Nanobody variants against a WD-40 repeat protein

This site on a WD-40 repeat family protein (Prp4p-related, from Mesangiospermae) set nonpolar strand residues beside loops rich in acidic and basic side chains. A binder had to cover the former without stranding the charges of the latter. Every structure and outcome here was computed, and no binding was measured.

Target: MKTKYCGVLGVSFSPNKYHLVTGGEDNTCRVWDLRKKKSLYTIPAHSKLISQVKFEPQEGYFLVTASSDMTSKVWSGRDFKPVKTLSGHEAKVNSLDISEDAQYIVTVSHDWTIKLWRGSSNGGEDRMDMD

Starting nanobody: QVQLVESGGGSVQAGGSLRLSCAASGSISSFDYKAWFRQAPGKGREGVAVIFDRTKYTDAVKGRFTISQDNAKNTLYLQMNSLKPEDTAMYYCAASSDFILLGLLFNAEQYQYWGQGTQVTVSS

The two are predicted to dock like this:
């Protein structure tokens, strides 16, 4: 499968092993089906480029995008609709990961912080300064 | 405000069955996550089952308990089969309208609305 888009900066396989997501310089997150060798969805995810994308590692229940717009966003792994915006970083978000036990989303930013997100609606993220 | 009221608890011999109900004053379908928790004397509150776009169970009850909901009756259920003395606890209905990470589905702090509980006692 060949795709021709502006620079692609992040990619992640779904745990189902036939979907993948990409994100990059066109501010969109695209969902691909490897068996059909075609794009299924384009998510207009952010207002600036997407630096990283990741599927939830156990079931692909959700995916997360990190962006130079200083946010990360959570999208449903089933229908790819918006679920939550992770706001709080004061500079672009460079990278993210999701813990293997699916208890944390971790984001890192040019604001020199690492944030841990547990899904609390009242600002329940934990913060850890980078060493 | 939303109220959750459990019923259906009681005493039963080991190997028996009970069905717990949780009636909601608002629409049960408006919550993305609905769950049953339980608390045995002297122990912390632990998860039992959750329903959202799928169902999940803790290992202690998997295969024996079934969570379900009936939107027409605005009620959440827990069918408990093959009951054991270890299942003796106060059982609580809980709900959340906020996203819950998959690894935190049985974390009580993730749930905003709670019932007052119904006692289940299983004797040998």
């Amino acid at each position: 499968m060949k795709t021709k888009y502006c620079g692609v900066l992040g990619v992640s396989f779904s745990p189902n092993k036939y979907h993948l997501v990409t994100g990059g310089e066109d501010n969109t997150c695209r969902v691909w089906d490897l068996r059909k060798k075609k794009s299924l969805y384009t998510i207009p995810a952010h207002s600036k480029l997407i630096s990283q994308v990741k599927f939830e590692p156990q079931e692909g229940y959700f995916l997360v995008t990190a962006s130079s717009d200083m946010t990360s966003k959570v999208w449903s792994g089933r229908d790819f609709k918006p679920v939550k915006t992770l706001s709080g970083h004061e500079a672009k978000v460079n990278s993210l990961d999701i813990s293997e036990d699916a208890q944390y989303i971790v984001t890192v930013s040019h604001d020199w912080t690492i944030k841990l997100w547990r899904g609390s609606s009242n600002g329940g993220e934990d913060r850890m300064d980078m060493d | 405000q939303v109220q959750l009221v459990e019923s259906g608890g009681g005493s039963v011999q080991a190997g028996g069955s009970l069905r717990l109900s949780c009636a909601a004053s608002g629409s049960i379908s408006s919550f993305d996550y609905k769950a049953w928790f339980r608390q045995a004397p002297g122990k912390g509150r632990e998860g039992v089952a959750v329903i959202f776009d799928r169902t999940k169970y803790t290992d202690a009850v998997k295969g024996r308990f079934t969570i379900s909901q009936d939107n027409a009756k605005n009620t959440l259920y827990l069918q408990m089969n093959s009951l054991k003395p270890e299942d003796t606890a106060m059982y609580y209905c809980a709900a959340s309208s906020d996203f819950i990470l998959l690894g935190l589905l049985f974390n009580a702090e993730q749930y905003q609305y709670w019932g007052q509980g119904t006692q289940v006692t299983v004797s040998s």

Numbering runs sequentially along each chain, not by an antibody scheme. Each variant was built on the baseline, the best design up to that point, and compared with it. All mutations were in the binder.

1. Glutamate in place of Asp98 and serine in place of Leu102, both in CDR3, ranked better and were carried forward. Glu98 kept the salt bridge to target Lys84 and also reached target Ser120. Leucine had lain against target Glu56, Glu59 and Tyr61; serine left Glu59 but hydrogen-bonded to Glu56, plausibly suiting that acidic spot better. Elsewhere, binder Asp53 and Arg54 gained hydrogen bonds, while binder Tyr33 lost one and both salt bridges to target Glu59 disappeared. Neither mutation could be credited alone.

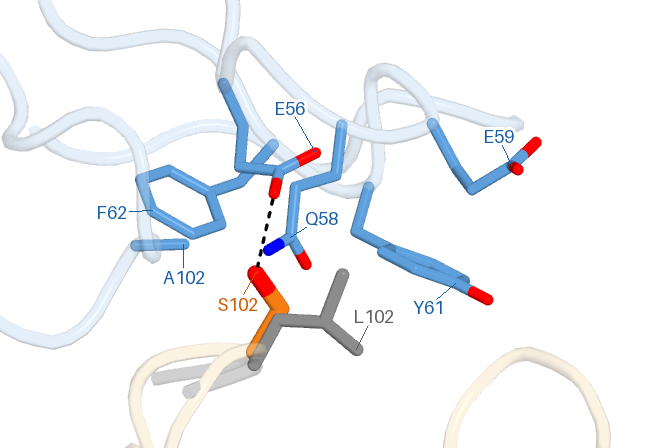
Serine in place of Leu102 near target Glu56, Glu59 and Tyr61, with the old side chain gray, the new one orange and target residues blue. In every panel, a dashed line is a polar contact in that particular model; some don't hold up in repeat predictions, and the text doesn't count them.

2. Tryptophan in place of Phe52, leucine in place of Phe99 and serine in place of Leu101 brought a large predicted loss, and the binder could no longer be placed reliably. Phe52 had rested on target Tyr61, Phe99 on target Phe62, Val74, Val83 and Lys84, and Leu101 on target Phe62, Gln103, Tyr104, Ile105 and Arg118. Shrinking the latter two probably uncovered nonpolar surface.

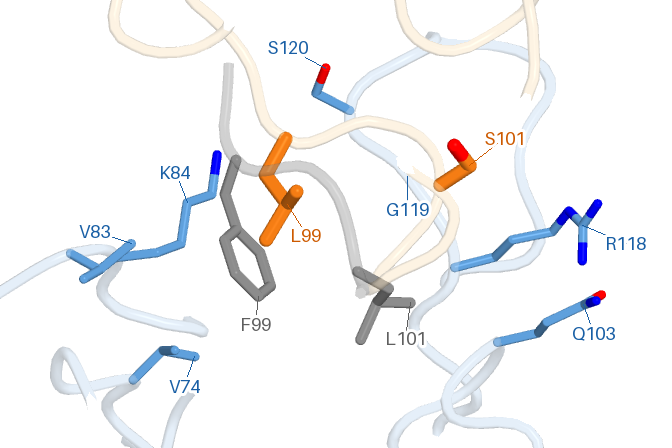
Leucine at 99 and serine at 101, overlaid on the earlier pose, with target Val74, Val83 and Arg118.

3. With tyrosine in place of Phe99, methionine in place of Leu101 and alanine in place of Ser102, the design ranked far worse. Its position was uncertain. Tyrosine brought a hydroxyl to a largely nonpolar patch, methionine exchanged a branched chain for a flexible one, and alanine could not hydrogen-bond to target Glu56. Any of these might have been responsible.

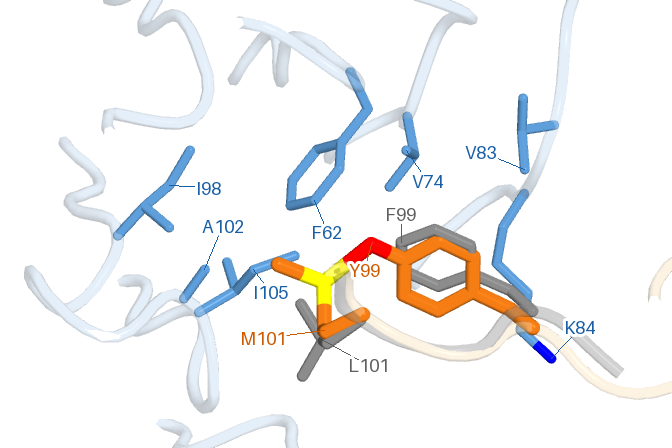
Tyrosine at 99 and methionine at 101, overlaid on the earlier pose, with target Phe62, Val74 and Ile105.

4. Aspartate in place of Tyr33, leucine in place of Asp53 and glutamate in place of Ser102 ranked far worse, with no dependable binding geometry. Tyr33 had only grazed target Val83, but Asp53 had hydrogen-bonded to target Ser76, which a leucine side chain cannot do. Glutamate at 102 would probably have repelled target Glu56.

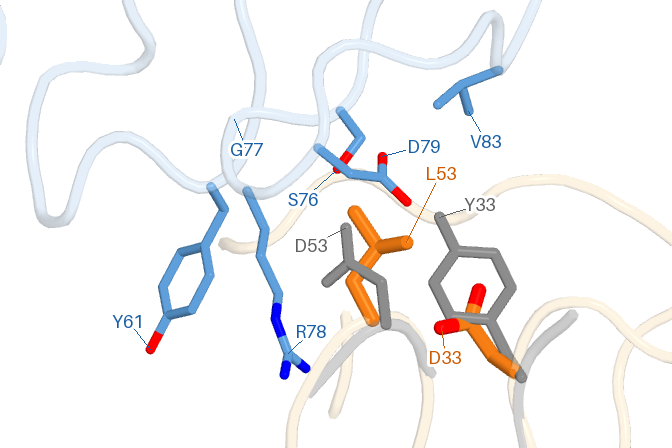
Aspartate at 33 and leucine at 53, overlaid on the earlier pose, with target Ser76, Arg78 and Val83.

5. Tyrosine in place of Asp53, with isoleucine in place of both Leu101 and Leu104, gave a large predicted loss. No trustworthy complex emerged. Leu104 had lain against target Gln103 and Arg118. Isoleucine is similarly nonpolar but branches nearer the backbone, so shape may have mattered, as may the bulky ring replacing Asp53 beside target Ser76.

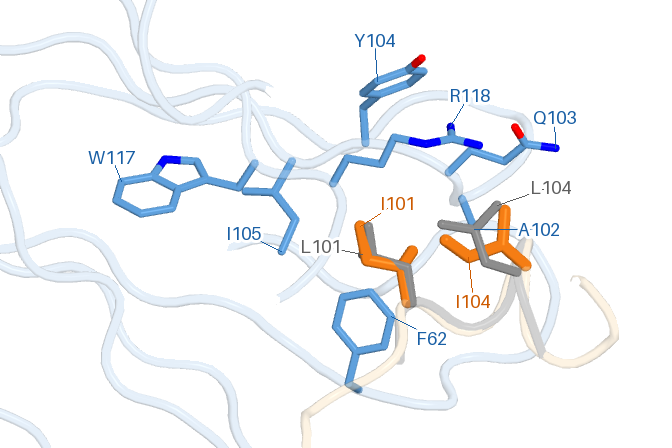
Isoleucine at 101 and 104, overlaid on the earlier pose, with target Phe62, Gln103 and Arg118.

6. Isoleucine in place of Asp53 and valine in place of Leu104 ranked far worse and left the docking unresolved. Removing Asp53 ended a like-charge approach to target Asp79, but also removed the side chain's ability to bond to target Ser76. The shorter valine may have fallen short of target Gln103 and Arg118.

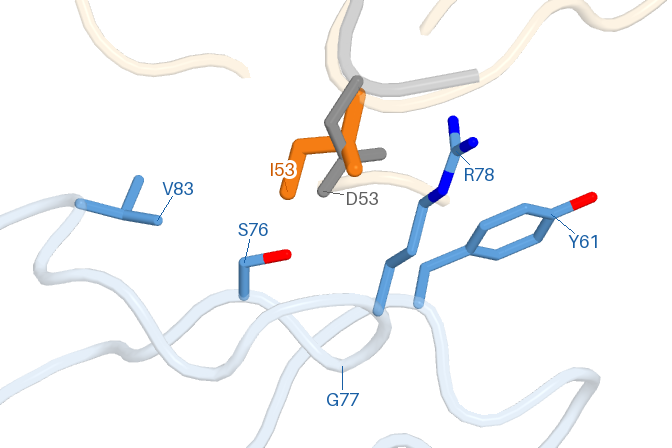
Isoleucine at 53, overlaid on the earlier pose, with target Tyr61, Ser76 and Arg78.

7. Glycine in place of Arg54, proline in place of Leu101 and arginine in place of Asn107 produced a large predicted loss, without a settled placement. Arg54 had hydrogen-bonded to the backbone of target Gly60 and leaned on target Tyr61. Proline would have constrained CDR3 while covering less surface, and Arg107 put a positive charge where asparagine had brushed target Arg118.

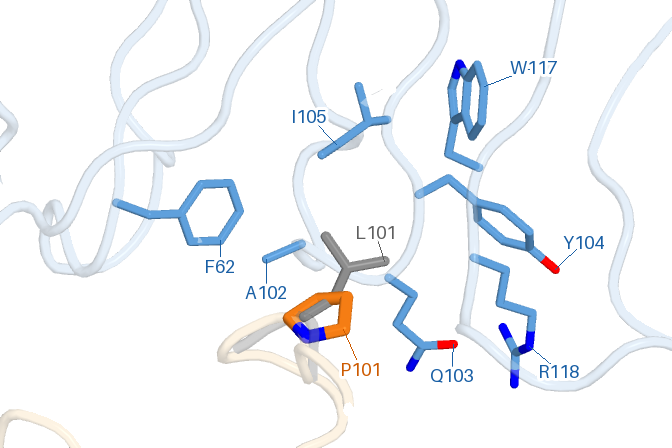
Proline at 101, overlaid on the earlier pose, with target Phe62, Tyr104 and Ile105.

8. Glycine in place of both Arg54 and Leu101 ranked far worse. The binder's orientation was again in doubt, so the proline and Arg107 of the previous variant were not needed for such a loss. Stripping two interface side chains probably cost packing and loosened both loops.

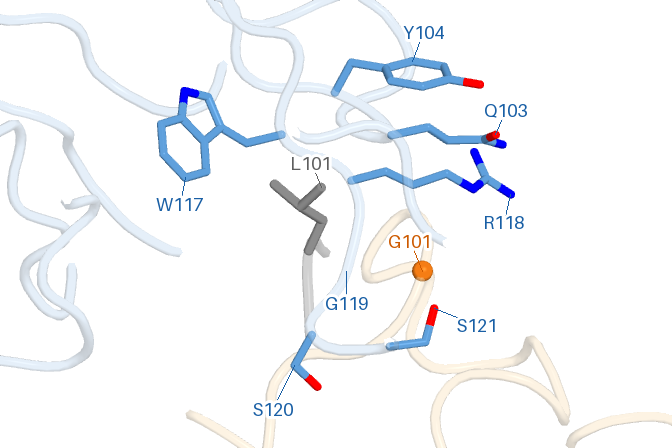
Glycine at 101, overlaid on the earlier pose, with target Gln103, Tyr104 and Arg118.

9. For tryptophan in place of Glu98, proline in place of Gly103 and aspartate in place of Leu104, the predicted loss was large. No reliable arrangement was found. Tryptophan could not form the salt bridge to target Lys84, and aspartate offered charge instead of nonpolar packing. Gly103 had made a backbone hydrogen bond with target Ala102, which proline, rigid and lacking an amide hydrogen, may have disrupted.

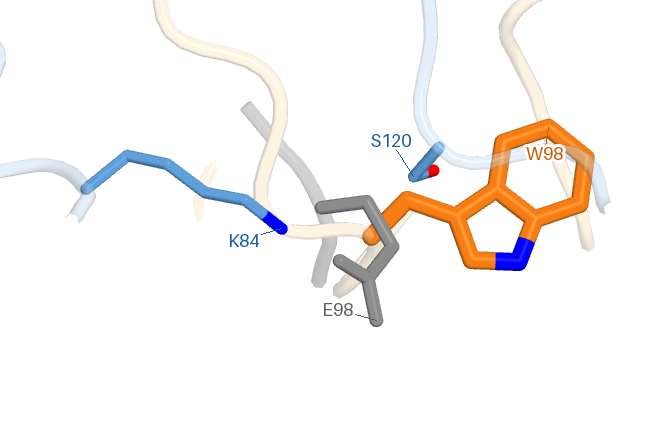
Tryptophan at 98, overlaid on the earlier pose, with target Lys84 and Ser120.

10. Asparagine in place of Gly103, glutamine in place of Leu104 and tyrosine in place of Asn107 ranked far worse, leaving the interface undefined. A side chain at binder position 103 may have crowded the close backbone approach to target Ala102. Glutamine made the surface facing target Gln103 and Arg118 more polar, and tyrosine added bulk nearby.

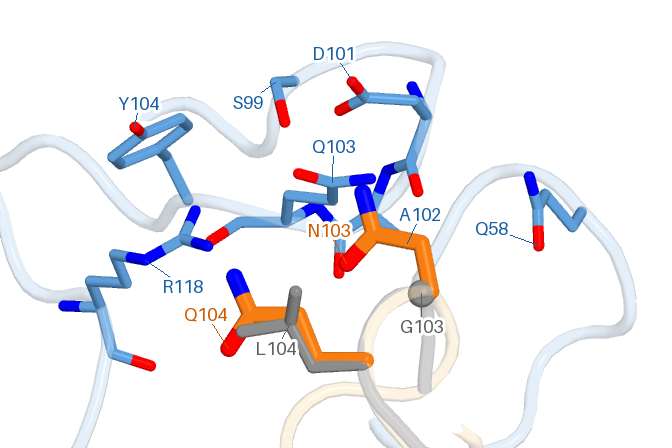
Asparagine at 103 and glutamine at 104, overlaid on the earlier pose, with target Ala102, Gln103 and Arg118.

11. Arginine in place of Asp32, glutamine in place of Asn107 and histidine in place of Gln110 gave a predicted gain and joined the baseline. In CDR1, Asp32 had lacked a steady partner, whereas Arg32 hydrogen-bonded to the backbone of target Pro82 and lay against target Val83. Gln107 and His110 still met the target only lightly, around Arg118. Binder Arg54 added a hydrogen bond to the backbone of target Glu59. Arg32's reach was a plausible explanation, though it was never tested alone.

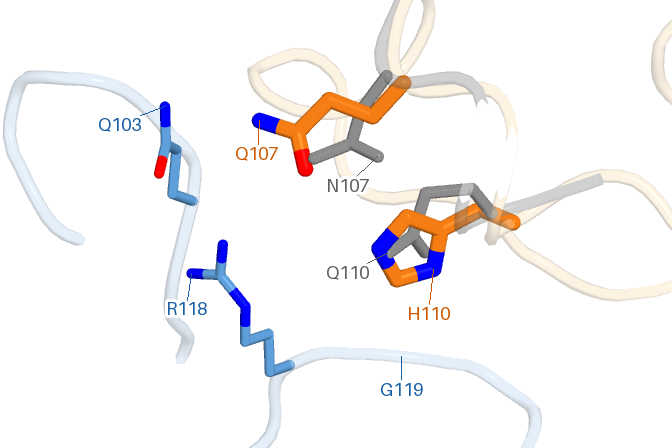
Glutamine at 107 and histidine at 110, with target Gln103, Arg118 and Gly119.

12. Leucine in place of Phe52, tyrosine in place of Phe99 and lysine in place of Ser102 ranked far worse, and the modelled placement was unreliable. Leucine removed an aromatic partner of target Tyr61, and tyrosine again added a hydroxyl near target Val74 and Val83. Lysine could in principle have paired with target Glu56, but may have been too long.

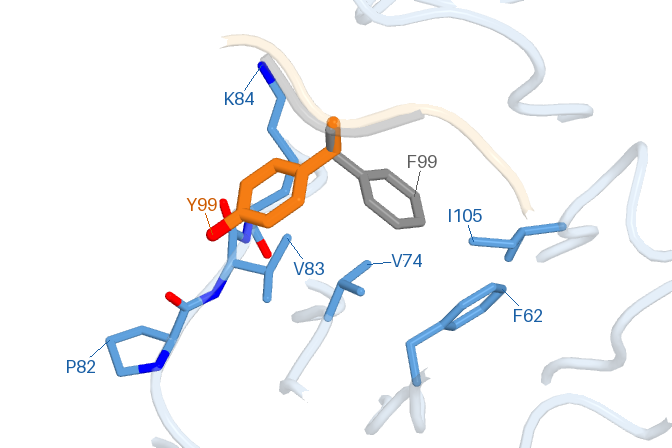
Tyrosine at 99, overlaid on the earlier pose, with target Phe62, Val74 and Val83.

13. Alanine in place of Ser102, proline in place of Gly103 and serine in place of Leu104 meant a large predicted loss. The complex was poorly determined. These neighbors had respectively bonded to target Glu56, bonded to the backbone of target Ala102, and covered target Gln103 and Arg118; all three interactions were probably compromised.

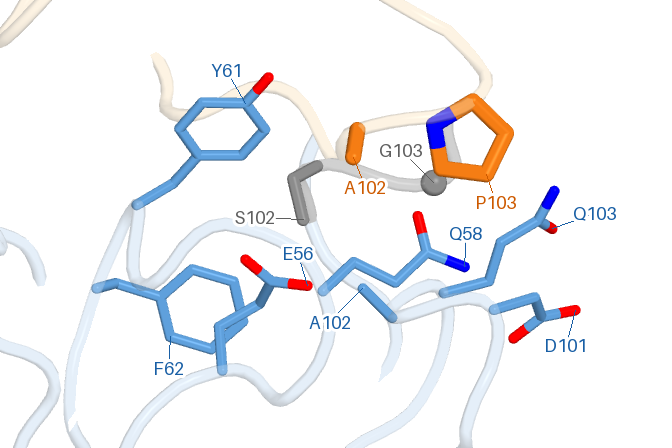
Alanine at 102 and proline at 103, with target Glu56, Tyr61 and Ala102.

14. Alanine in place of Thr58, leucine in place of Phe106 and proline in place of Ala108 ranked better, and all three were kept. None of these positions held a steady target contact before or after, so contacts did not explain the gain. Proline might have stiffened CDR3, but that was conjecture.

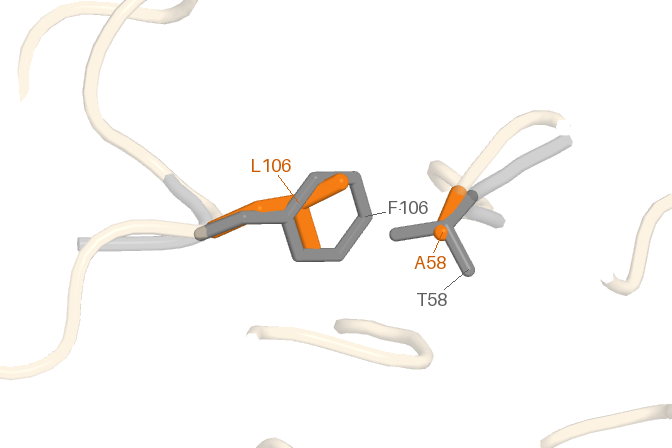
Alanine at 58 and leucine at 106, with no target residue close enough to draw.

15. Leucine in place of Arg54 and asparagine in place of Ser102 ranked far worse. Asn102 kept the hydrogen bond to target Glu56 and added one to target Gln58. Leu54 still rested on target Tyr61 but lost arginine's bonds to the backbone of target Glu59 and Gly60. Binder Asp53 exchanged its hydrogen bonds to target Ser76 and Arg78 for a salt bridge with Arg78, and moved clear of target Asp79. The lost CDR2 bonds may have outweighed the new ones.

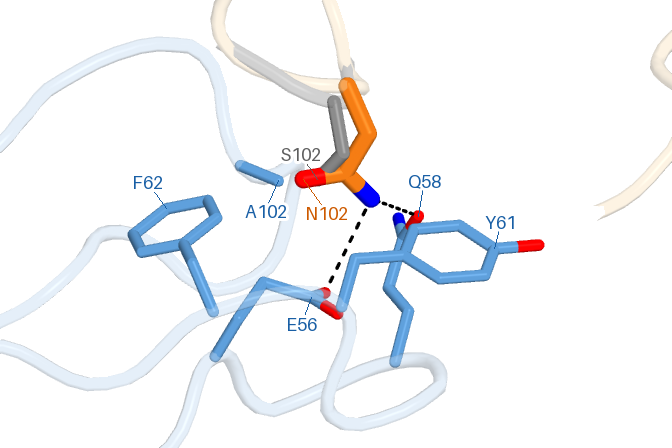
Asparagine in place of Ser102, with target Glu56, Gln58 and Tyr61.

The best design was variant 14, which combined the mutations of variants 1, 11 and 14. It ranked far better than the start, and its interface was predicted with confidence.

Final nanobody: QVQLVESGGGSVQAGGSLRLSCAASGSISSFRYKAWFRQAPGKGREGVAVIFDRTKYADAVKGRFTISQDNAKNTLYLQMNSLKPEDTAMYYCAASSEFILSGLLLQPEHYQYWGQGTQVTVSS

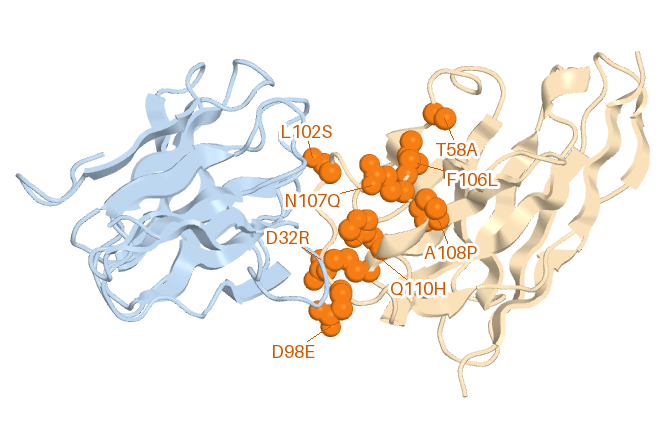
The final complex, with the target pale blue, the binder pale orange and side chains that differ from the start as orange spheres.

The predictions favored a nonpolar CDR3 center: binder Phe99 and Leu101 around target Phe62, and binder Leu104 against target Gln103 and Arg118. Between them, they favored a small hydrogen-bonding side chain at binder position 102 for target Glu56, and glycine at 103 beside the backbone of target Ala102. Around this center, the preferred binder carried an acid at 98 for target Lys84, Phe52 on target Tyr61, Asp53 for target Ser76, and arginines at 32 and 54 reaching the target backbone.

The predictions disfavored shrinking or reshaping the nonpolar center, replacing binder Gly103, and removing the polar side chains at binder positions 53 and 54. Even conservative swaps in the center came with large predicted losses. Because mutations always arrived in groups, these preferences remained inferences about individual positions, but two of the three predicted gains came from changing residues with little or no prior target contact.